Mutating a nanobody against a bacterial GAF domain-containing protein

The target was a bacterial GAF domain-containing protein, or possibly one domain of it: MIDGADRAVVLGVCGMSATDERSVRRVDRFEQVADGSFVWTRTSSGEFFLGRISGPLFEDHGLEALASELTYARTCRWTAEPVPEAEVPPATLRTFARGGRNFQQTHDDSVGAQSADVWRRRGR

The starting binder was this nanobody: EVQLVESGGGLVQPGGSLRLSCAASGFTFHSLSQIGWVRRAPGKGEELVAYIVPGYGETWYADSVKGRFTISADISKNTAYLQMNSLRVEDTAVYYCARLYQNPYYGVEPDYWGQGTLVTVSS

Here is the predicted structure of the unmutated complex.
Amino acid sequence: MIDGADRAVVLGVCGMSATDERSVRRVDRFEQVADGSFVWTRTSSGEFFLGRISGPLFEDHGLEALASELTYARTCRWTAEPVPEAEVPPATLRTFARGGRNFQQTHDDSVGAQSADVWRRRGR
Amino acid sequence: EVQLVESGGGLVQPGGSLRLSCAASGFTFHSLSQIGWVRRAPGKGEELVAYIVPGYGETWYADSVKGRFTISADISKNTAYLQMNSLRVEDTAVYYCARLYQNPYYGVEPDYWGQGTLVTVSS
């Protein structure tokens, strides 16, 4: 089965599925995220990628999108290479260590600033 | 700095074979990298020929080359390959190795490519 983080990095997207009212509300909030917002993901191999979200929400109901839970998505330009763990914001590392969601948006000003710094060095 | 160096081009008769190589430096292939080949024929625009996502072995081929060309990658050597069989005169082009990314609206696009290697298919 294709890992959602791995597929997202390959396809240049960030996304989620929505099957109930809670997840629909989550999709609505995702749609409202400002263009240029940062998101972190951890792939199936344990590597970290930094992305920038842009463009409108779109739907993909194809079999691969369903299997990877990327049926509601936005364009995301990911770093070309994994970001070394030493450069990942510590708060982000702690969130992934607790087993959080595949995609961790930066809501904290501090994490946002640290992410912007990483993007200046490694973004595309 | 990113460099992609192609080799293996040359002159071959129709029906012949060539194997192109692309050695990368300045970045390291990883399982989710997208590496591929773009060609430019004289007087024509760019055509994406093939690409590979090495960790999944996922490949894509243009309809014009399906069944004749095979792309592969060796992560440990930081090198990609294009095996071209049953070559036709219309395959004549400069072939560029490219690092690629996908955009859901614009498709697969190069973000870096090399100097190219010439393939000439002629009787």

Nobody measured binding here; every structure and outcome came from a computational prediction. Residues are numbered sequentially along each chain, without an antibody numbering scheme.

Let us look at the site. In the starting model, binder L32 and Q34 in CDR1, V53 and Y56 in CDR2, and Q102 in CDR3 gathered around a target helix carrying D6, V9, V10 and L11. Binder H30 lay against target F49 and the loop from A80 to P82. Binder P104 met target V13, F58 and T75, while binder D111 formed a salt bridge with the target's last residue, R124. Each trial was made from, and compared with, the best design so far, which I will call the parent sequence.

Trial 1. Consider Y106E. Relative to the parent sequence, predicted affinity was raised. This CDR3 position made no steady contact with the target as either tyrosine or glutamate, so the contacts do not explain why trading a ring for a negative charge helped. Y106E was carried forward.

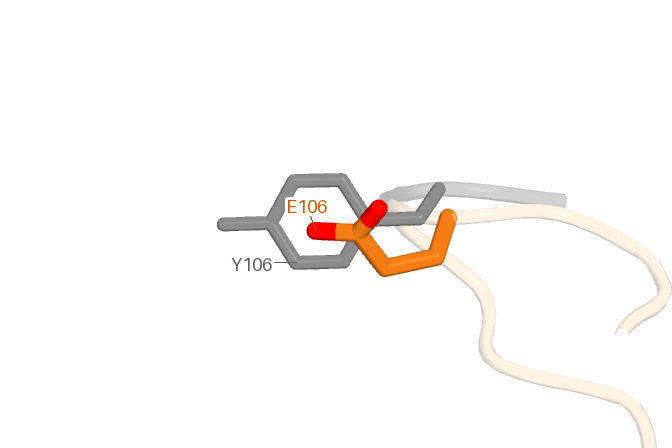
Y106E, with the old side chain gray and the new one orange; target residues are blue in close-ups, but none is near enough to draw here. Throughout, dashed lines are the polar contacts of just the one model drawn; the text counts only contacts that most of the models share.

Trial 2. Once Q102M was made, the modelled interaction was undermined. Both side chains at this CDR3 position rested against target L11. Methionine might seem a natural partner for leucine, but it reached no additional target residue, and the polar amide may have better suited the surroundings. Q102 stayed.

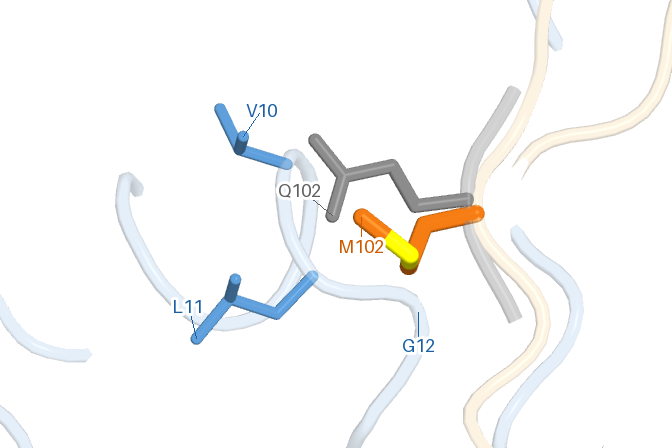
Q102M beside target V10, L11 and G12.

Trial 3. Here Q34G and L100G were examined together. Predicted binding was greatly diminished. In the parent sequence, binder Q34 hydrogen-bonded to the backbone of target V10, and L100 in CDR3 grazed target R124. The variant could not be placed on the target with confidence. Two glycines remove side chains and free the backbone, which may have loosened the loops, but neither can be blamed separately. Both were dropped.

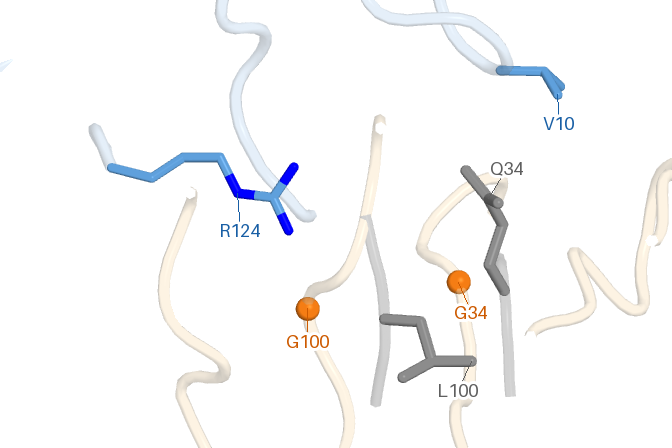
Q34G and L100G with target V10 and R124.

Trial 4. The variant with H30L and L32Y was predicted to bind far worse. Binder H30 had touched target F49 and P82 and hydrogen-bonded to the backbone of A80, while binder L32 had nestled among target D6, V9, V10 and T43. No reliable binding arrangement remained. A leucine side chain cannot make that hydrogen bond, and tyrosine may have been too bulky at position 32. Either could have mattered, and neither was kept.

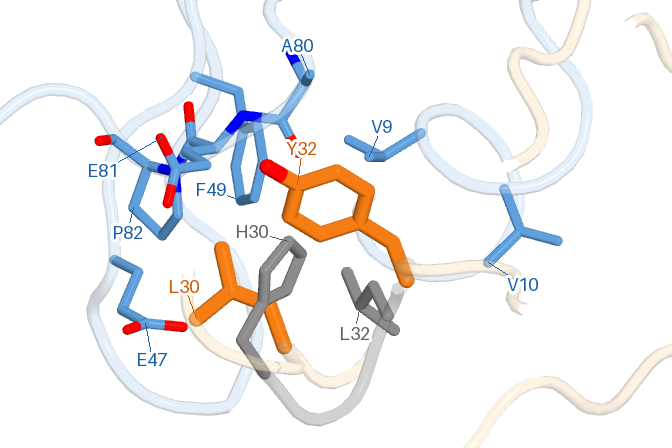
H30L and L32Y, laid onto the earlier design's pose, with target V9, V10, F49 and A80 to P82.

Trial 5. Summary for T28V with Q34H: a large predicted setback. These CDR1 positions had each made a hydrogen bond, T28 through its backbone to target E81, and Q34 to the backbone of target V10. Afterwards the binder's placement was uncertain. Valine retains the backbone groups, whereas histidine offers different hydrogen-bonding geometry from glutamine, but the trial did not separate their effects. The parent sequence stood.

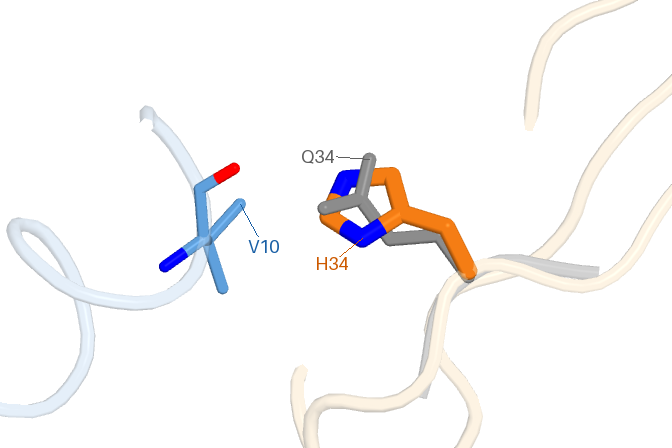
Q34H beside target V10.

Trial 6. Consider S31P. Computed affinity fell far below that of the parent sequence. Binder S31 had no lasting target contact, yet with proline there the complex was no longer well defined. Proline restricts the backbone and removes its amide hydrogen, so it may have distorted CDR1 between two contacting residues, H30 and L32. Serine was retained.

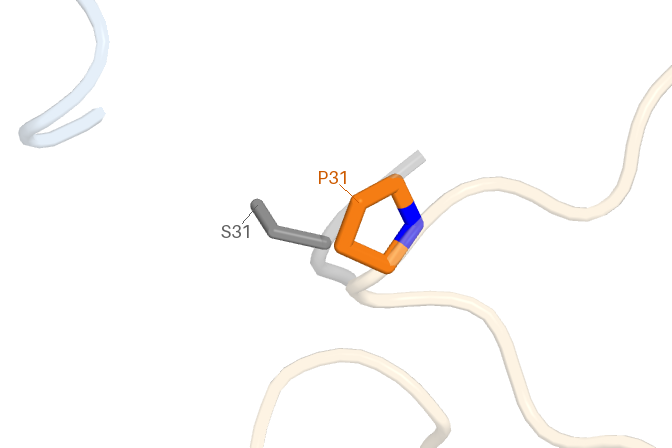
S31P, with no target residue near enough to draw.

Trial 7. Once V53H was made, the predicted interaction was severely weakened. Binder V53 in CDR2 had made a nonpolar contact with target V10, and the histidine variant had no trustworthy placement. A wider, polar ring probably fitted poorly against this hydrophobic part of the helix. The mutation was discarded.

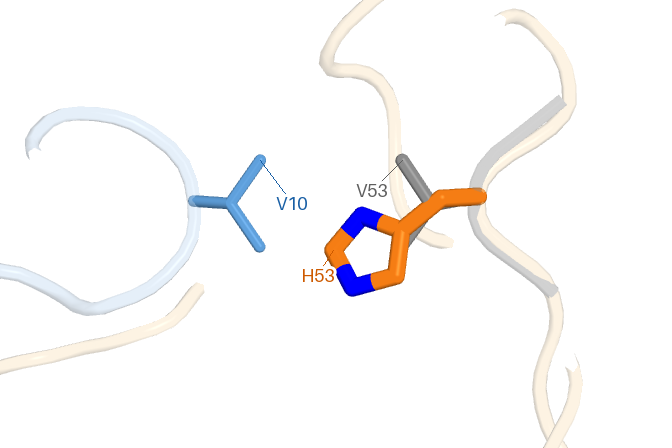
V53H, laid onto the earlier design's pose, beside target V10.

Trial 8. Here P110V was examined, and modelled binding was enhanced. Neither proline nor valine at this CDR3 position touched the target consistently. Releasing proline's constraint may have let the loop settle more favorably, although the contacts offer no direct explanation. P110V joined Y106E in the parent sequence.

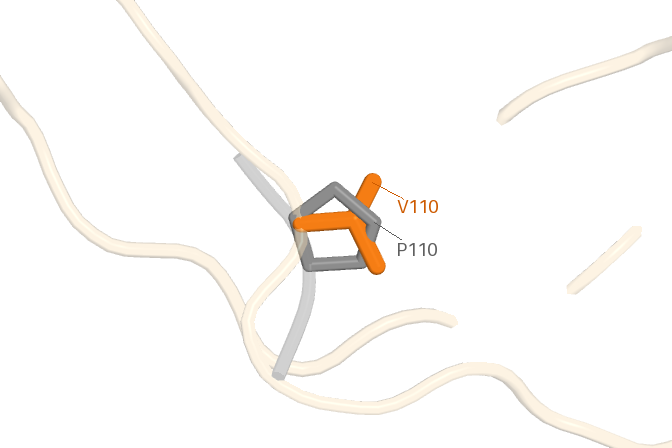
P110V, with no target residue within drawing distance.

Trial 9. The R99K variant was predicted to bind much worse. Binder R99, at the base of CDR3, had sat near target R124, another positive charge. Lysine kept that charge, yet the binder lost its well-defined position. This suggests that arginine's reach or its flat, hydrogen-bonding guanidinium group mattered, though the contacts did not show how. R99 remained.

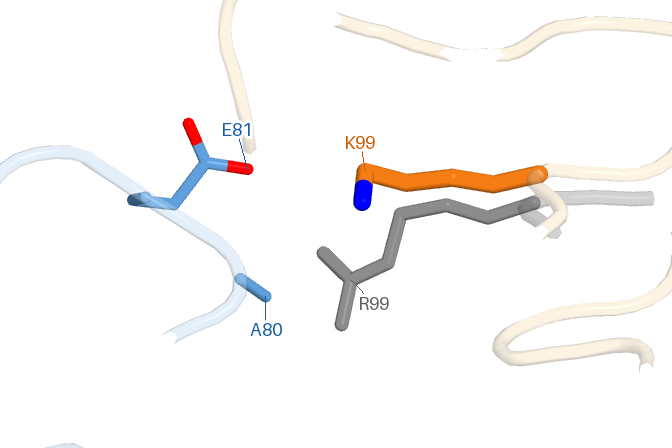
R99K with target A80 and E81.

Trial 10. For H30V, the summary was a large setback in predicted binding. Histidine had both leaned on target F49 and P82 and hydrogen-bonded to the backbone of A80; with valine, no dependable complex emerged. This time position 30 changed alone. Valine, like the earlier leucine, lacks both a ring and a polar group, so one or both features were probably important. H30 was kept.

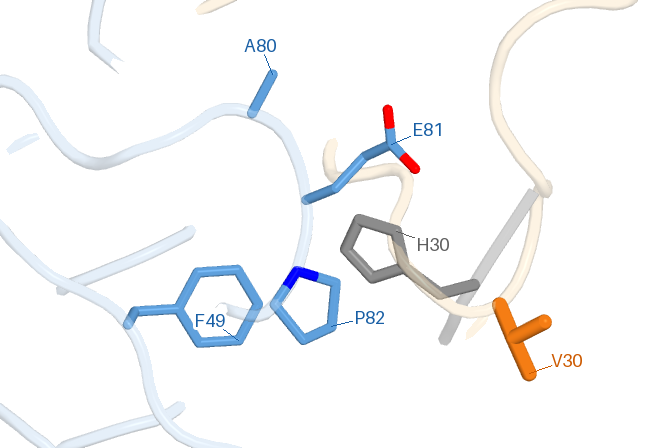
H30V, laid onto the earlier design's pose, with target F49, A80, E81 and P82.

Trial 11. Consider Q34L. Relative to the parent sequence, expected affinity was about the same. Glutamine had rested against target V10 and hydrogen-bonded to its backbone, whereas leucine only brushed it. That bond therefore seemed dispensable, at least with an uncharged side chain of similar size in place. With no clear gain, the parent sequence kept Q34.

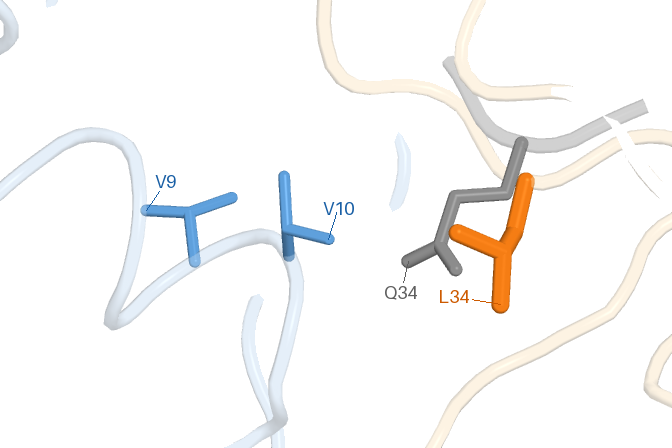
Q34L beside target V9 and V10.

Trial 12. Once T28Y and Y101W were made, the computed interaction was badly undermined. Binder T28 by now only skimmed target E81, and tyrosine restored a backbone hydrogen bond to it. In CDR3, tryptophan still lay against target R77 and R124 but lacked the hydrogen bond that Y101 had made to R77. That loss may have contributed, but these modest contact changes hardly explain so large a drop, and neither mutation was tested alone. Both were set aside.

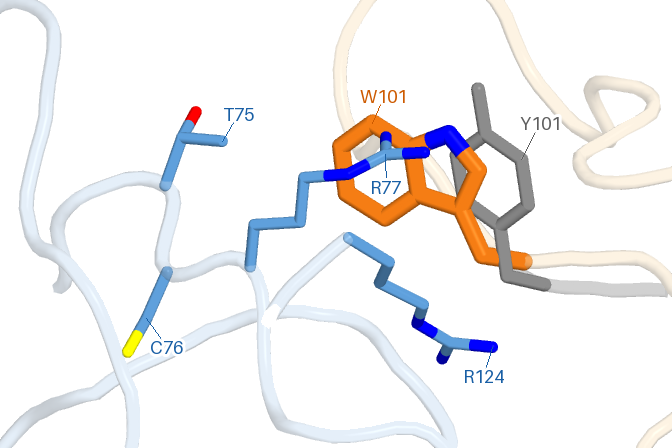
Y101W with target T75, C76, R77 and R124.

Trial 13. Here P104A was examined, and predicted binding was diminished. The proline in CDR3 had fitted against target V13, F58 and T75, while alanine reached only F58. A salt bridge appeared between binder R99 and target E81, but apparently did not make up for the lost packing or loop rigidity. P104 stayed.

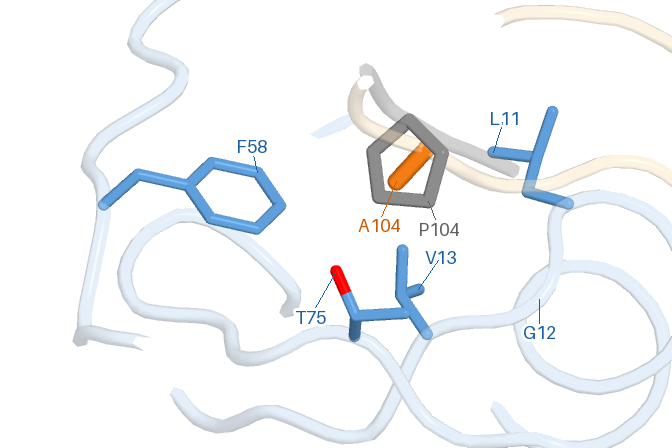
P104A with target L11, G12, V13, F58 and T75.

Trial 14. The Q34K variant bound far worse in the prediction. Where glutamine had touched and hydrogen-bonded to target V10, lysine left the binder without a credible placement. Since leucine was tolerated, losing the hydrogen bond is an unlikely explanation by itself. More plausibly, a long, positively charged side chain did not suit the space beside this nonpolar target residue. Q34 was again retained.

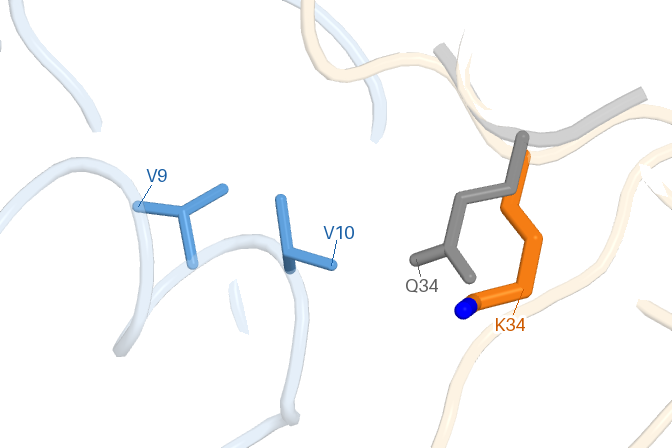
Q34K beside target V9 and V10.

Trial 15. Summary for V53I with P54V: a predicted improvement. In CDR2, isoleucine kept valine's contact with target V10 and, being one carbon larger, also reached target I2. Position 54 had no steady contact before or after. Elsewhere, binder Y56 gained a hydrogen bond to target S44 and binder Q102 met target V10, while binder L32 lost target T43. Binder R99 exchanged its proximity to target R124 for a salt bridge with target E81. Added nonpolar packing and a freer backbone may both have helped, so the credit belongs to the pair. Both were carried forward.

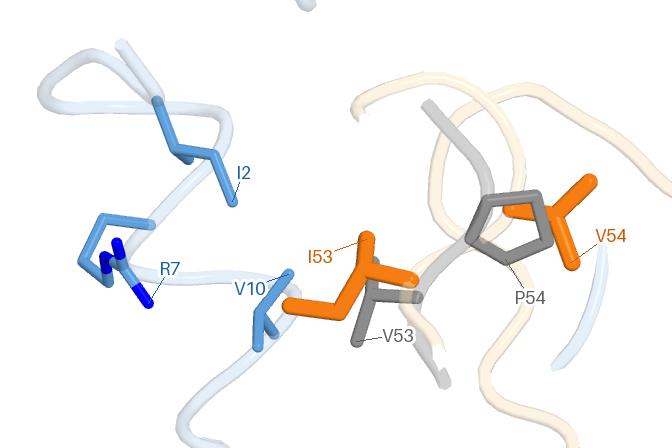
V53I and P54V with target I2, R7 and V10.

Trial 16. Consider I53F. Relative to the new parent sequence, predicted affinity was sharply lowered. Isoleucine had lain against target I2 and V10, but the phenylalanine variant could not be positioned reliably. Together with the histidine result, this suggests that the space accepted a branched aliphatic side chain but not a ring, even a hydrophobic one. I53 stayed.

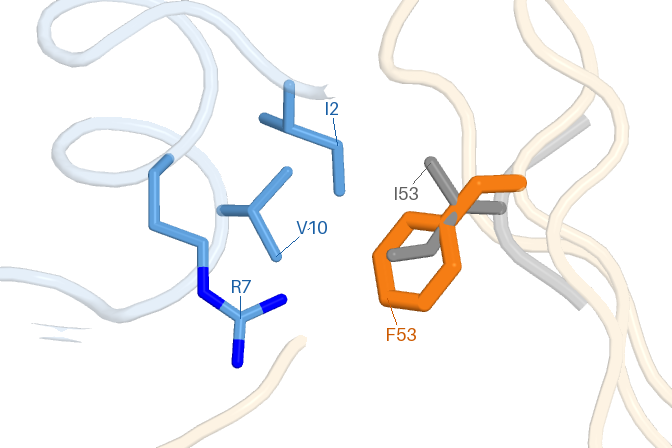
I53F with target I2, R7 and V10.

The best design overall came from trial 15, carried V53I, P54V, Y106E and P110V, and was predicted to bind far better than the start, with a confidently modelled interface. Its sequence was: EVQLVESGGGLVQPGGSLRLSCAASGFTFHSLSQIGWVRRAPGKGEELVAYIIVGYGETWYADSVKGRFTISADISKNTAYLQMNSLRVEDTAVYYCARLYQNPYEGVEVDYWGQGTLVTVSS

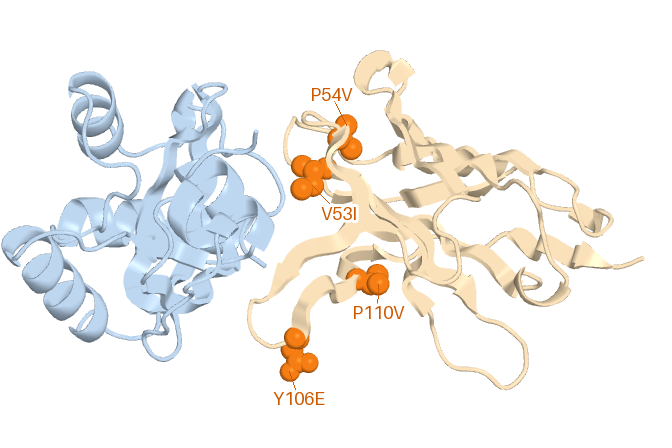
The whole final complex, with the target pale blue, the binder pale orange and the side chains that differ from the start as orange spheres.

So what does this target want from a binder? Around target I2 and the helix bearing V10, the predictions favored branched nonpolar side chains, with L32 retained and I53 introduced alongside V54. At binder position 34 they accepted glutamine or leucine, both medium-sized and uncharged. They favored histidine at 30 against target F49 and the A80 to P82 loop, glutamine at 102 beside target L11, proline at 104 against target V13, F58 and T75, and arginine at 99, which ended up paired with target E81.

The final modelled interface also included binder Y56 hydrogen-bonded to target D6 and S44, binder Y101 and Y105 against target R124 and F58 respectively, and salt bridges from binder E58 to target R7 and binder D111 to target R124. None of these binder positions was tested alone. Away from direct contact, the predictions favored glutamate at 106 and valine at 110.

They argued against rings at binder position 53, lysine at 34 or 99, valine at 30, proline at 31, methionine at 102 and alanine at 104. The predicted preference was for side chains of closely matched shape, on loops able to present them, and similar charge or hydrophobicity alone was not enough.